Biochemist: A tryptophan stands out on the largely helical site we are looking at, among aliphatic and charged neighbors. The target is a DUF664 domain-containing protein from Brevibacterium, possibly just one domain of it, and the binder is a 77-residue minibinder.

Target: MSTLTLGGIIKHLSLVEYSWFLEDILGEDLPEPFATIDWRADPDWDFHSAADDSLQDLLDLHETACAAARRVLDGVDDLDQELVRRRHGHVHNVRWVLIHMIEEYARHAGHADLIRESIDGSVGD

Starting binder: GDDEDEEEDEEDEEAVEELFKELVDEADITVEEVLNNDEAFKKFVLYILEKLMEDKDFVEGMARLAQYFRRFLERYS

Predicted complex (target, then binder):
Amino acid sequence: MSTLTLGGIIKHLSLVEYSWFLEDILGEDLPEPFATIDWRADPDWDFHSAADDSLQDLLDLHETACAAARRVLDGVDDLDQELVRRRHGHVHNVRWVLIHMIEEYARHAGHADLIRESIDGSVGD
Amino acid sequence: GDDEDEEEDEEDEEAVEELFKELVDEADITVEEVLNNDEAFKKFVLYILEKLMEDKDFVEGMARLAQYFRRFLERYS
């Protein structure tokens, strides 16, 4: 519970945007701050590290990640094309990824609502 | 009973379909475009993601809509 914060959710969604669009659709490596992280040592590094970031920096990161993902998506001519990378042996296409993004955002939007109620106006603090 | 369970499932599916049609209309696209045009599908998904960040009352509806849409697309793709 101490790792579930609004900032952590925002950082995680930024990773999700980069991971599906840059890594899996385009085949590129993750950019900073995610580029050199040992995910085996800390699978929740995005949530844990968000405590050291200002909320504005995390919002800017998310906007940047979304812009990068949108540029990748704009370059996809056929949503039924397969991903360059596979996850756990599954064959997915870009259309699947778009639907998955809805599920990911819906899951975390519920968590964000609970956090906002408990923080009670501590935006930017 | 069984009839009530089937009726509730049918009502849930009807509610999801109405939500789908409402969102498609709000995004200024048509159901036929979403199902047959990749650019319209992109626009639709991006609209839904924006709604999820703005309107918590639709969170459960959107999760169910995503599951519904995935099954539909897998069946016809």

What kind of evidence do we have?

Structural biologist: Every structure and binding outcome here is computed, and none is measured in an assay. Each step edits the binder and is compared with the parent sequence, meaning the best design up to that point.

Biochemist: The first step is p.Lys56Pro/p.Met62Tyr. The binder's loop residue Lys56 rests against target Asp113, and Met62, in helix 4, grazes target Ile102. What happens?

Structural biologist: The pair is predicted to strengthen binding and enters the parent sequence. Pro56 only brushes target Ala109 and Asp113, and Tyr62 still just grazes Ile102. Proline may stiffen the loop, but the contacts don't explain the gain, and neither edit can be credited alone.

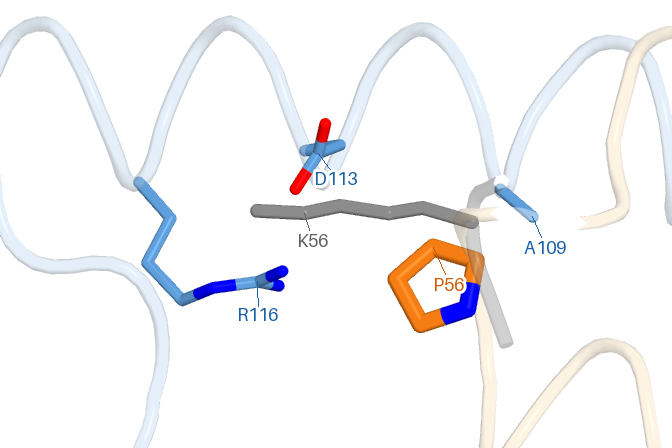
The edit p.Lys56Pro near target Ala109, Asp113 and Arg116, with the old side chain gray, the new one orange and target residues blue. The close-ups each come from a single predicted structure, whose polar contacts are dashed; the discussion ignores those that don't recur across predictions.

Biochemist: What about p.Phe69Ile, where the helix 4 phenylalanine lies against target Ile99?

Structural biologist: It is predicted to be very helpful, and it is kept. Ile69 meets the same Ile99. Elsewhere, binder Pro56 settles onto target Ala109, while binder Val59 leaves target Ala106 and binder Leu73 leaves Ile99. A smaller, branched side chain perhaps lets the helix seat better.

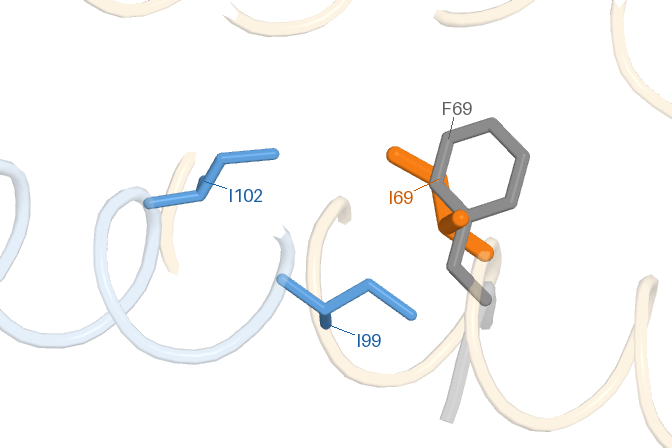
The edit p.Phe69Ile beside target Ile99 and Ile102.

Biochemist: Next is p.Asp3Glu, in a loop with no lasting target contact.

Structural biologist: That is predicted to be harmless, with no real gain, so the parent sequence stays. Glu3 also makes no lasting contact and carries the same charge.

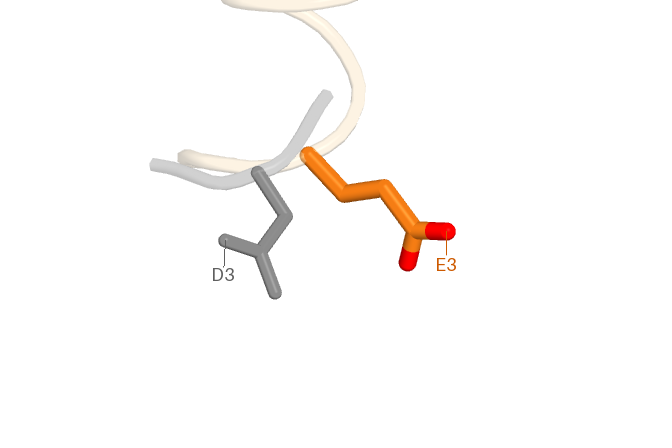
The edit p.Asp3Glu, with no target residue close enough to draw.

Biochemist: In helix 3, Ile48 leans on target Ile102. How does p.Ile48Tyr fare?

Structural biologist: It is predicted to weaken binding sharply and is dropped. The binder can no longer be placed reliably, so there are no new contacts to describe. The ring may be too bulky for the space beside Ile102.

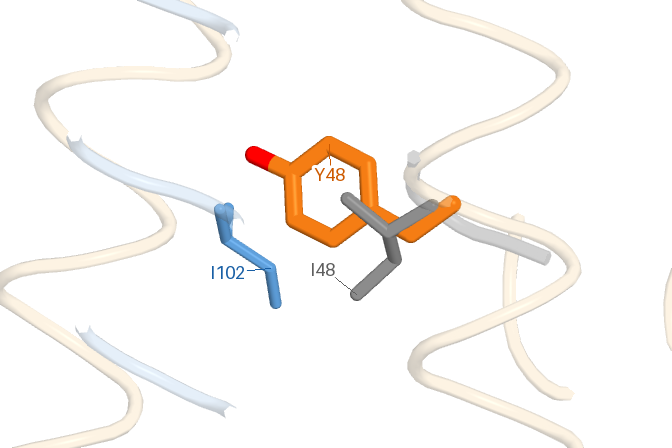
The edit p.Ile48Tyr beside target Ile102.

Biochemist: And p.Val59Ala? This helix 4 valine covers target Ala109 and Gly110.

Structural biologist: Predicted binding strengthens, and alanine joins the parent sequence. Ala59 sits against target Ala106 and Ala109. Those residues barely protrude from their helix, so a short side chain probably allows a closer approach.

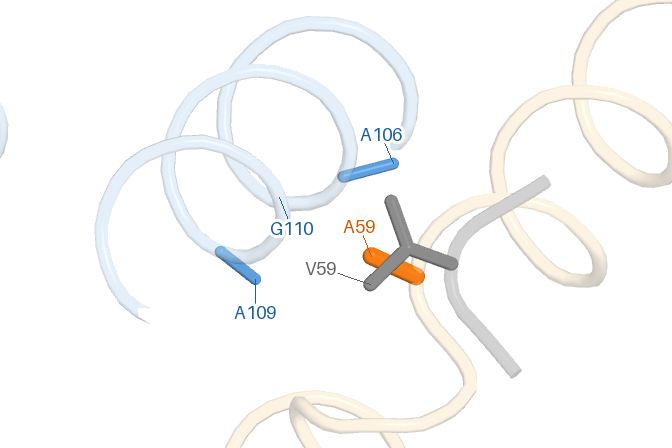
The edit p.Val59Ala facing target Ala106, Ala109 and Gly110.

Biochemist: Now p.Asp38Tyr/p.Ile48Val/p.Asp57Lys/p.Tyr62Phe. Asp38, in helix 3, forms a salt bridge with target Arg95 and both touches Leu79 and hydrogen-bonds to its backbone, though it lies near the like-charged Asp78. Loop residue Asp57 pairs with target Arg116, close to Asp113. Ile48 meets target Ile102, and Tyr62 skims Ile102 and Ala106.

Structural biologist: The set is predicted to be very harmful and is discarded. Tyr38 lies along target Asp77, Asp78 and Leu79, hydrogen-bonding to Asp78 and Asp80. Lys57 has no stable partner, while Val48 and Phe62 keep the old contacts. Both salt bridges are gone, a plausible cost, but no edit is isolated.

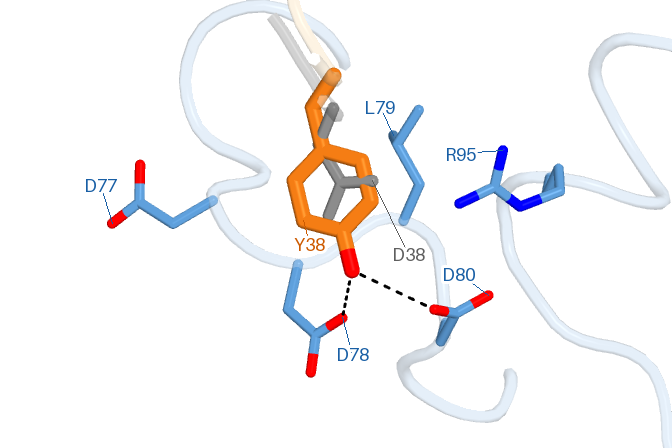
The edit p.Asp38Tyr among target Asp77, Asp78, Leu79, Asp80 and Arg95.

Biochemist: Leu49, in helix 3, nestles against target Met101, Ile102 and Tyr105. What does p.Leu49Glu do?

Structural biologist: It is predicted to leave binding about the same and is not adopted. Glu49 only skims target Leu98, Met101 and Ile102. Binder Pro56 gains target Asp113, and binder Leu46 loses target Leu73. Trading hydrophobic packing for a charge usually costs something, and the contacts don't explain this tolerance.

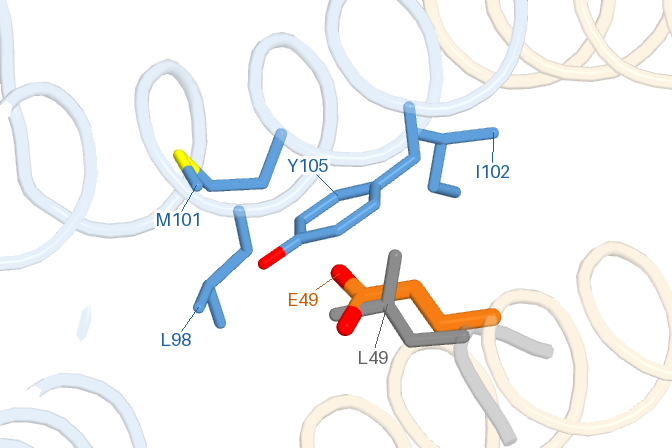
The edit p.Leu49Glu near target Leu98, Met101, Ile102 and Tyr105.

Biochemist: Then p.Asp38Ile/p.Lys42Met/p.Ile48Met/p.Leu73Met. Asp38 holds target Arg95 and Leu79, and Ile48 meets Ile102. Lys42, in helix 3, hydrogen-bonds to the backbone of target Leu73 and Val76 and lies against Leu73 and Leu79. The binder's own Leu73 touches target Arg95.

Structural biologist: A large loss of binding is predicted, and the parent sequence stands. No trustworthy placement emerges. Isoleucine and methionine cannot supply the side-chain hydrogen bonds of Asp38 and Lys42, which may matter, though the other edits could contribute.

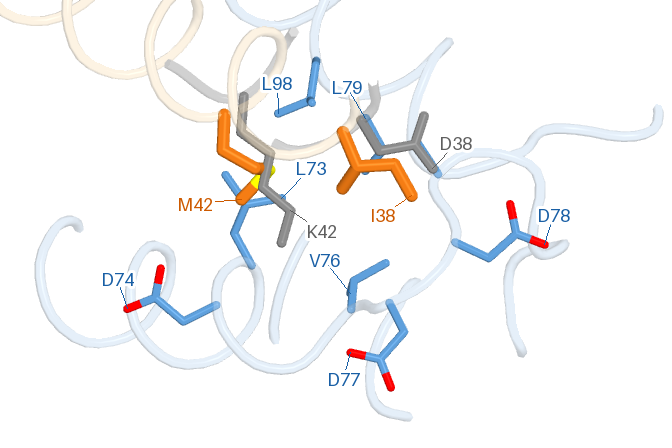
The edits p.Asp38Ile and p.Lys42Met, laid onto the earlier design's pose, near target Leu73, Asp74, Val76, Asp77, Asp78, Leu79 and Leu98.

Biochemist: What of p.Phe41Tyr/p.Leu49Ile/p.Leu52Ile/p.Ala59Leu? Phe41, in helix 3, sits among target Leu79, Arg95, Leu98 and Ile99. Leu49 meets target Met101, Ile102 and Tyr105; Leu52 meets Tyr105 and Ala106; and Ala59 meets Ala106 and Ala109.

Structural biologist: Together they are predicted to weaken binding greatly, so none is kept. Tyr41 retains its neighbors and adds a hydrogen bond to the Arg95 backbone. Both isoleucines keep the old contacts, Leu59 shifts to target Ala109 and Gly110, and binder Pro56 gains target Asp113. Bulk at 59 or a hydroxyl at 41 could be responsible.

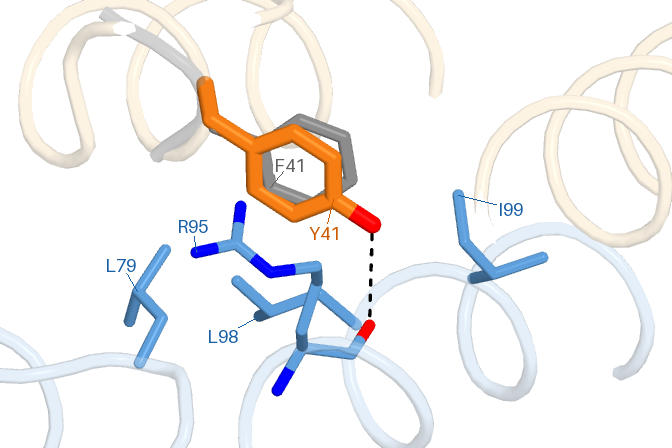
The edit p.Phe41Tyr among target Leu79, Arg95, Leu98 and Ile99.

Biochemist: How about p.Lys42Leu, at the lysine that bonds to the backbone of target Leu73 and Val76?

Structural biologist: This edit is predicted to be very harmful and is rejected. Leu42 touches target Leu73 and Leu98 but makes neither hydrogen bond. Binder Leu46, Leu49 and Ala59 also lose target Leu73, Met101 and Ala109, respectively. The lysine's amine probably anchors the binder to backbone carbonyls where a target helix ends.

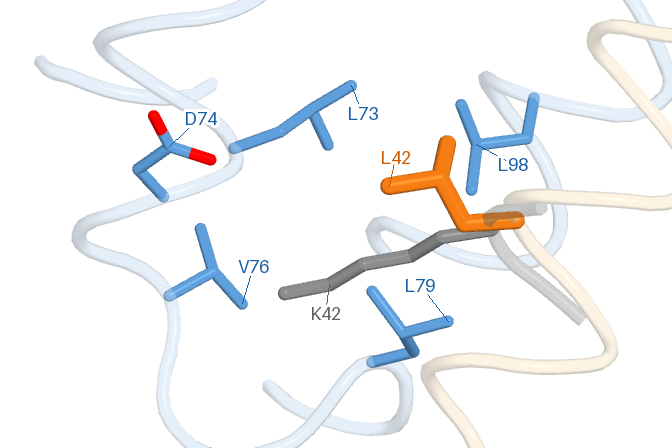
The edit p.Lys42Leu near target Leu73, Asp74, Val76, Leu79 and Leu98.

Biochemist: Next comes p.Glu39Arg/p.Arg70Lys. Glu39 brushes target Val76, and the binder's Arg70, in helix 4, lies on target Ile99 and forms a salt bridge with Glu103.

Structural biologist: Binding is predicted to weaken severely, and the pair is set aside. Arg39 has no persistent contact, yet Lys70 keeps both Ile99 and the salt bridge. The contacts don't account for so large a drop.

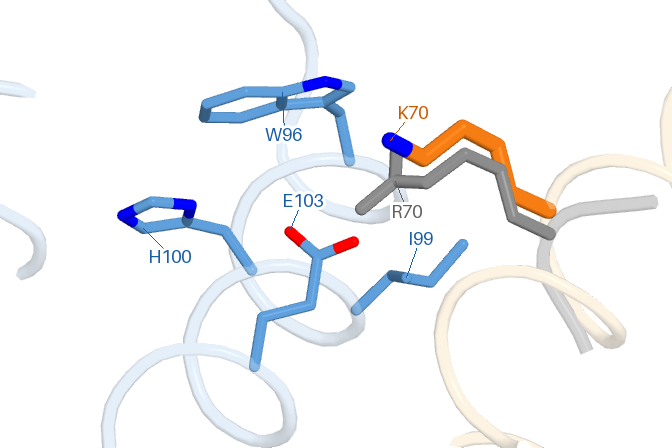
The edit p.Arg70Lys near target Trp96, Ile99, His100 and Glu103.

Biochemist: And p.Phe41Trp/p.Met53Asn/p.Ala59Phe/p.Leu73Asp? Phe41 occupies its pocket between target Leu79 and Ile99, Met53 touches target Tyr105, Ala59 faces target Ala106 and Ala109, and binder Leu73 meets target Arg95.

Structural biologist: The prediction is that this is very harmful, so it goes no further. Trp41 loses target Leu98, Asn53 loses Tyr105, and Phe59 lies on Ala106 and Gly110. Binder Asp73 ends up near the like-charged target Asp80. Crowding, lost packing and repulsion could each contribute.

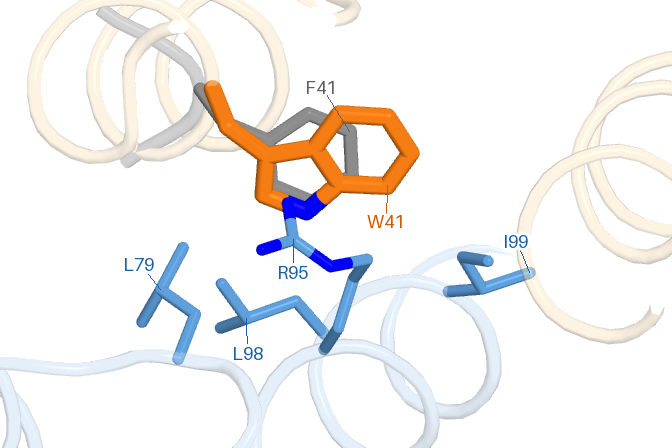
The edit p.Phe41Trp among target Leu79, Arg95, Leu98 and Ile99.

Biochemist: Now p.Phe41Leu/p.Leu49Ile, starting from the same Phe41 pocket and from Leu49 against target Met101, Ile102 and Tyr105.

Structural biologist: These are predicted to weaken binding greatly and are not retained. Leu41 reaches target Leu79 and Arg95 but loses Leu98 and Ile99. Ile49 keeps the old partners, and binder Leu73 regains Ile99. An underfilled pocket at 41 seems the likelier cause, though this pair alone cannot settle it.

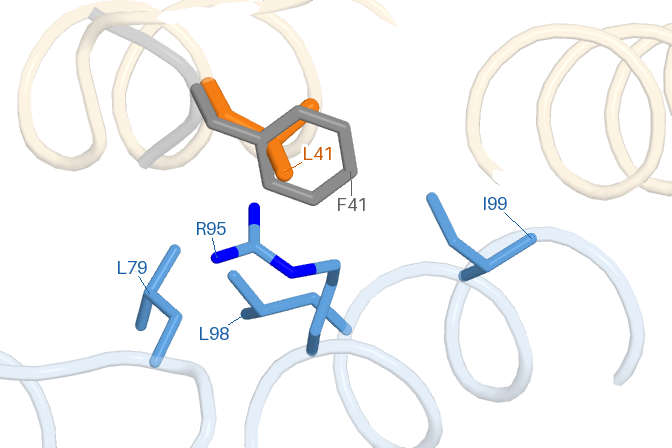
The edit p.Phe41Leu among target Leu79, Arg95, Leu98 and Ile99.

Biochemist: What about p.Asp2Leu/p.Asp3Glu/p.Leu52Ile/p.Ala63Met? Asp2 and Asp3 have no regular target contact. Leu52 rests on target Tyr105 and Ala106, and Ala63, in helix 4, just reaches Ala106.

Structural biologist: The combination is predicted to be helpful and becomes the parent sequence. Ile52 adds target Ile102, and Met63 stretches across target Glu103, Ala106 and Arg107, although binder Ala59 loses Ala106. Leu2 and Glu3 still lack partners. Broader packing is the likely benefit, but the credit cannot be divided.

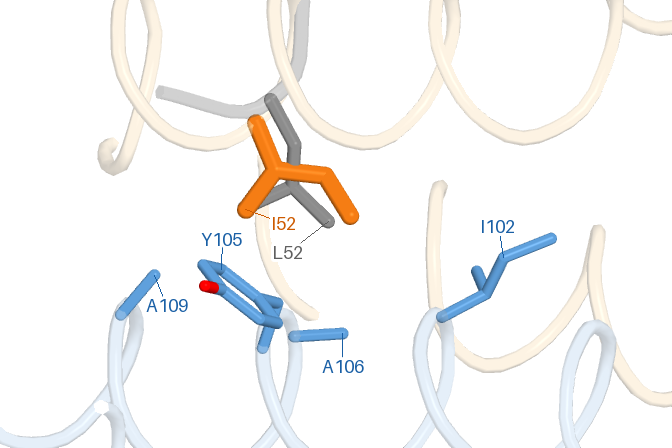
The edit p.Leu52Ile near target Ile102, Tyr105, Ala106 and Ala109.

Biochemist: Then p.Leu46Phe/p.Tyr62Arg. Leu46, in helix 3, lies against the target's Arg70 and Leu73, while Tyr62 skims target Ile102 and Ala106.

Structural biologist: Much weaker binding is predicted, so both are dropped. The new residues keep the old partners, but binder Lys42 loses its bond to target Val76, Ile52 loses target Ile102, and Pro56 loses target Ala109. Either edit might be shifting the binder along the interface.

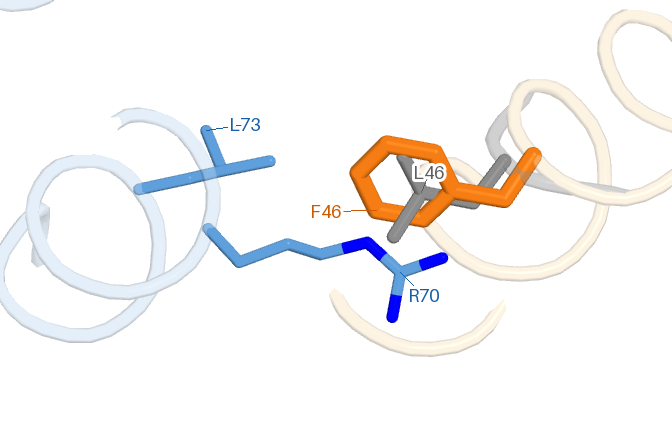
The edit p.Leu46Phe beside target Arg70 and Leu73.

Biochemist: Asp57 pairs with target Arg116 while sitting near Asp113. What follows from p.Asp57Leu?

Structural biologist: It is predicted to be harmless but no improvement, and aspartate stays. Leu57 rests against Asp113. Losing the salt bridge may be offset by relieving the like-charge repulsion.

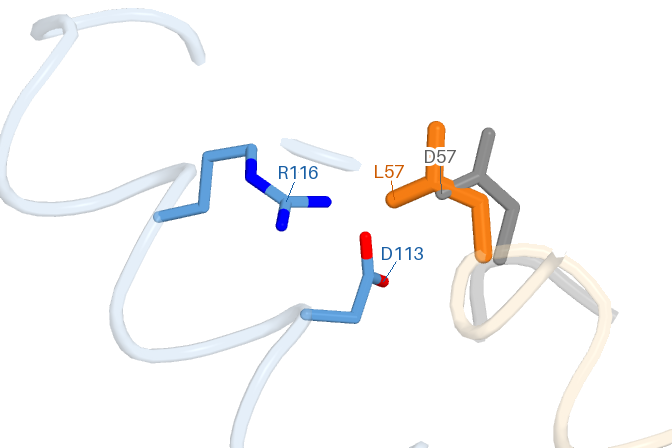
The edit p.Asp57Leu near target Asp113 and Arg116.

Biochemist: And p.Ile69Leu, where the isoleucine contacts target Ile99?

Structural biologist: That is predicted to weaken binding, so isoleucine remains. Leu69 still touches Ile99, and the contacts don't show why it is worse. Since isoleucine outdoes both leucine and phenylalanine, branching close to the backbone may suit this spot.

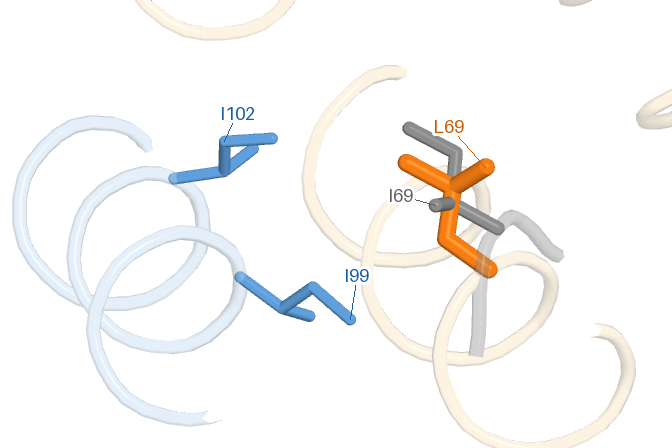
The edit p.Ile69Leu beside target Ile99 and Ile102.

Biochemist: What does p.Leu49Ile do alone, given the leucine's contacts with target Met101, Ile102 and Tyr105?

Structural biologist: Predicted binding is essentially unchanged, and so is the parent sequence. Ile49 keeps those partners, while binder Ala59 loses target Ala109. This points to p.Phe41Leu as the trouble in the earlier pair, although the parent sequence has changed since then.

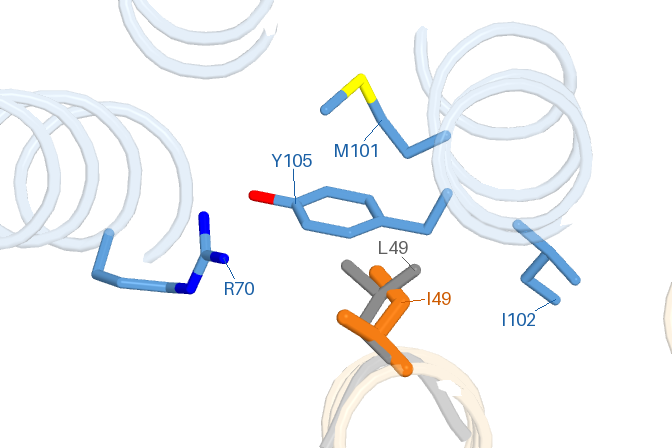
The edit p.Leu49Ile near target Arg70, Met101, Ile102 and Tyr105.

Biochemist: How does p.Asp57Lys fare alone, at the aspartate near target Asp113 and Arg116?

Structural biologist: It is predicted to be harmless, without a gain, and is not taken up. Lys57 merely brushes Asp113. With aspartate, leucine and lysine all comparable, the Arg116 salt bridge appears dispensable, so the earlier loss involving Lys57 probably came from its companion edits.

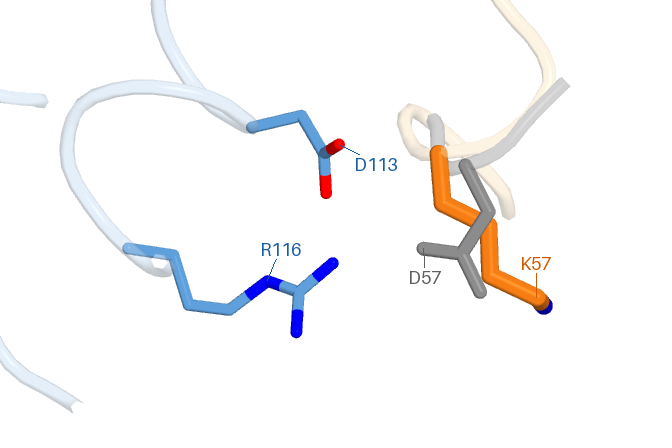
The edit p.Asp57Lys near target Asp113 and Arg116.

Biochemist: Which design is best overall?

Structural biologist: The one carrying p.Asp2Leu/p.Asp3Glu/p.Leu52Ile/p.Lys56Pro/p.Val59Ala/p.Met62Tyr/p.Ala63Met/p.Phe69Ile. It is predicted to bind far better than the start, with a confidently modelled interface.

Final binder: GLEEDEEEDEEDEEAVEELFKELVDEADITVEEVLNNDEAFKKFVLYILEKIMEDPDFAEGYMRLAQYIRRFLERYS

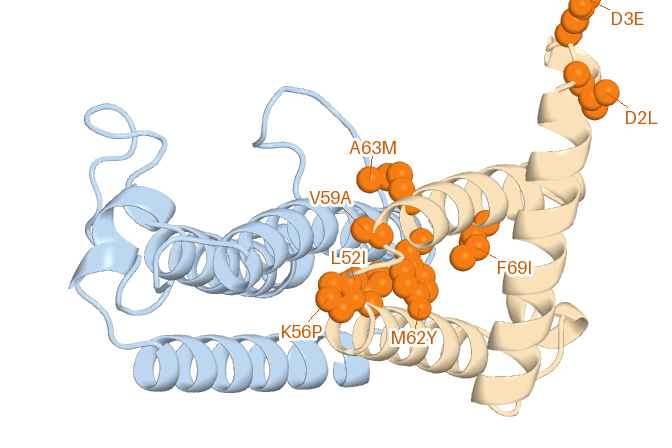
The whole final complex, with the target pale blue, the binder pale orange and side chains that differ from the start as orange spheres.

Biochemist: So what does this target want from a binder?

Structural biologist: The predictions favor a hydrophobic face on binder helices 3 and 4, covering target Leu98, Ile99, Ile102, Tyr105 and Ala106. On the binder, they favor isoleucine at 69, a small alanine at 59, and aliphatic residues such as Val45 and Ile48 against target Ile102. Phenylalanine seems to suit 41, though its replacements all come with other edits. Pro56, Tyr62, Ile52 and Met63 are supported only in combination.

Around that face, the predictions favor Lys42 bonding to the target backbone. Binder Asp38 and Arg70, which pair with target Arg95 and Glu103, look worth keeping, though neither is changed alone. Binder positions 3, 49 and 57 tolerate the single edits tried. The things to avoid are leucine at 42 or 69, tyrosine at 48, phenylalanine at 69 and, probably, bulk at 59 or a side chain too small to fill the pocket at 41.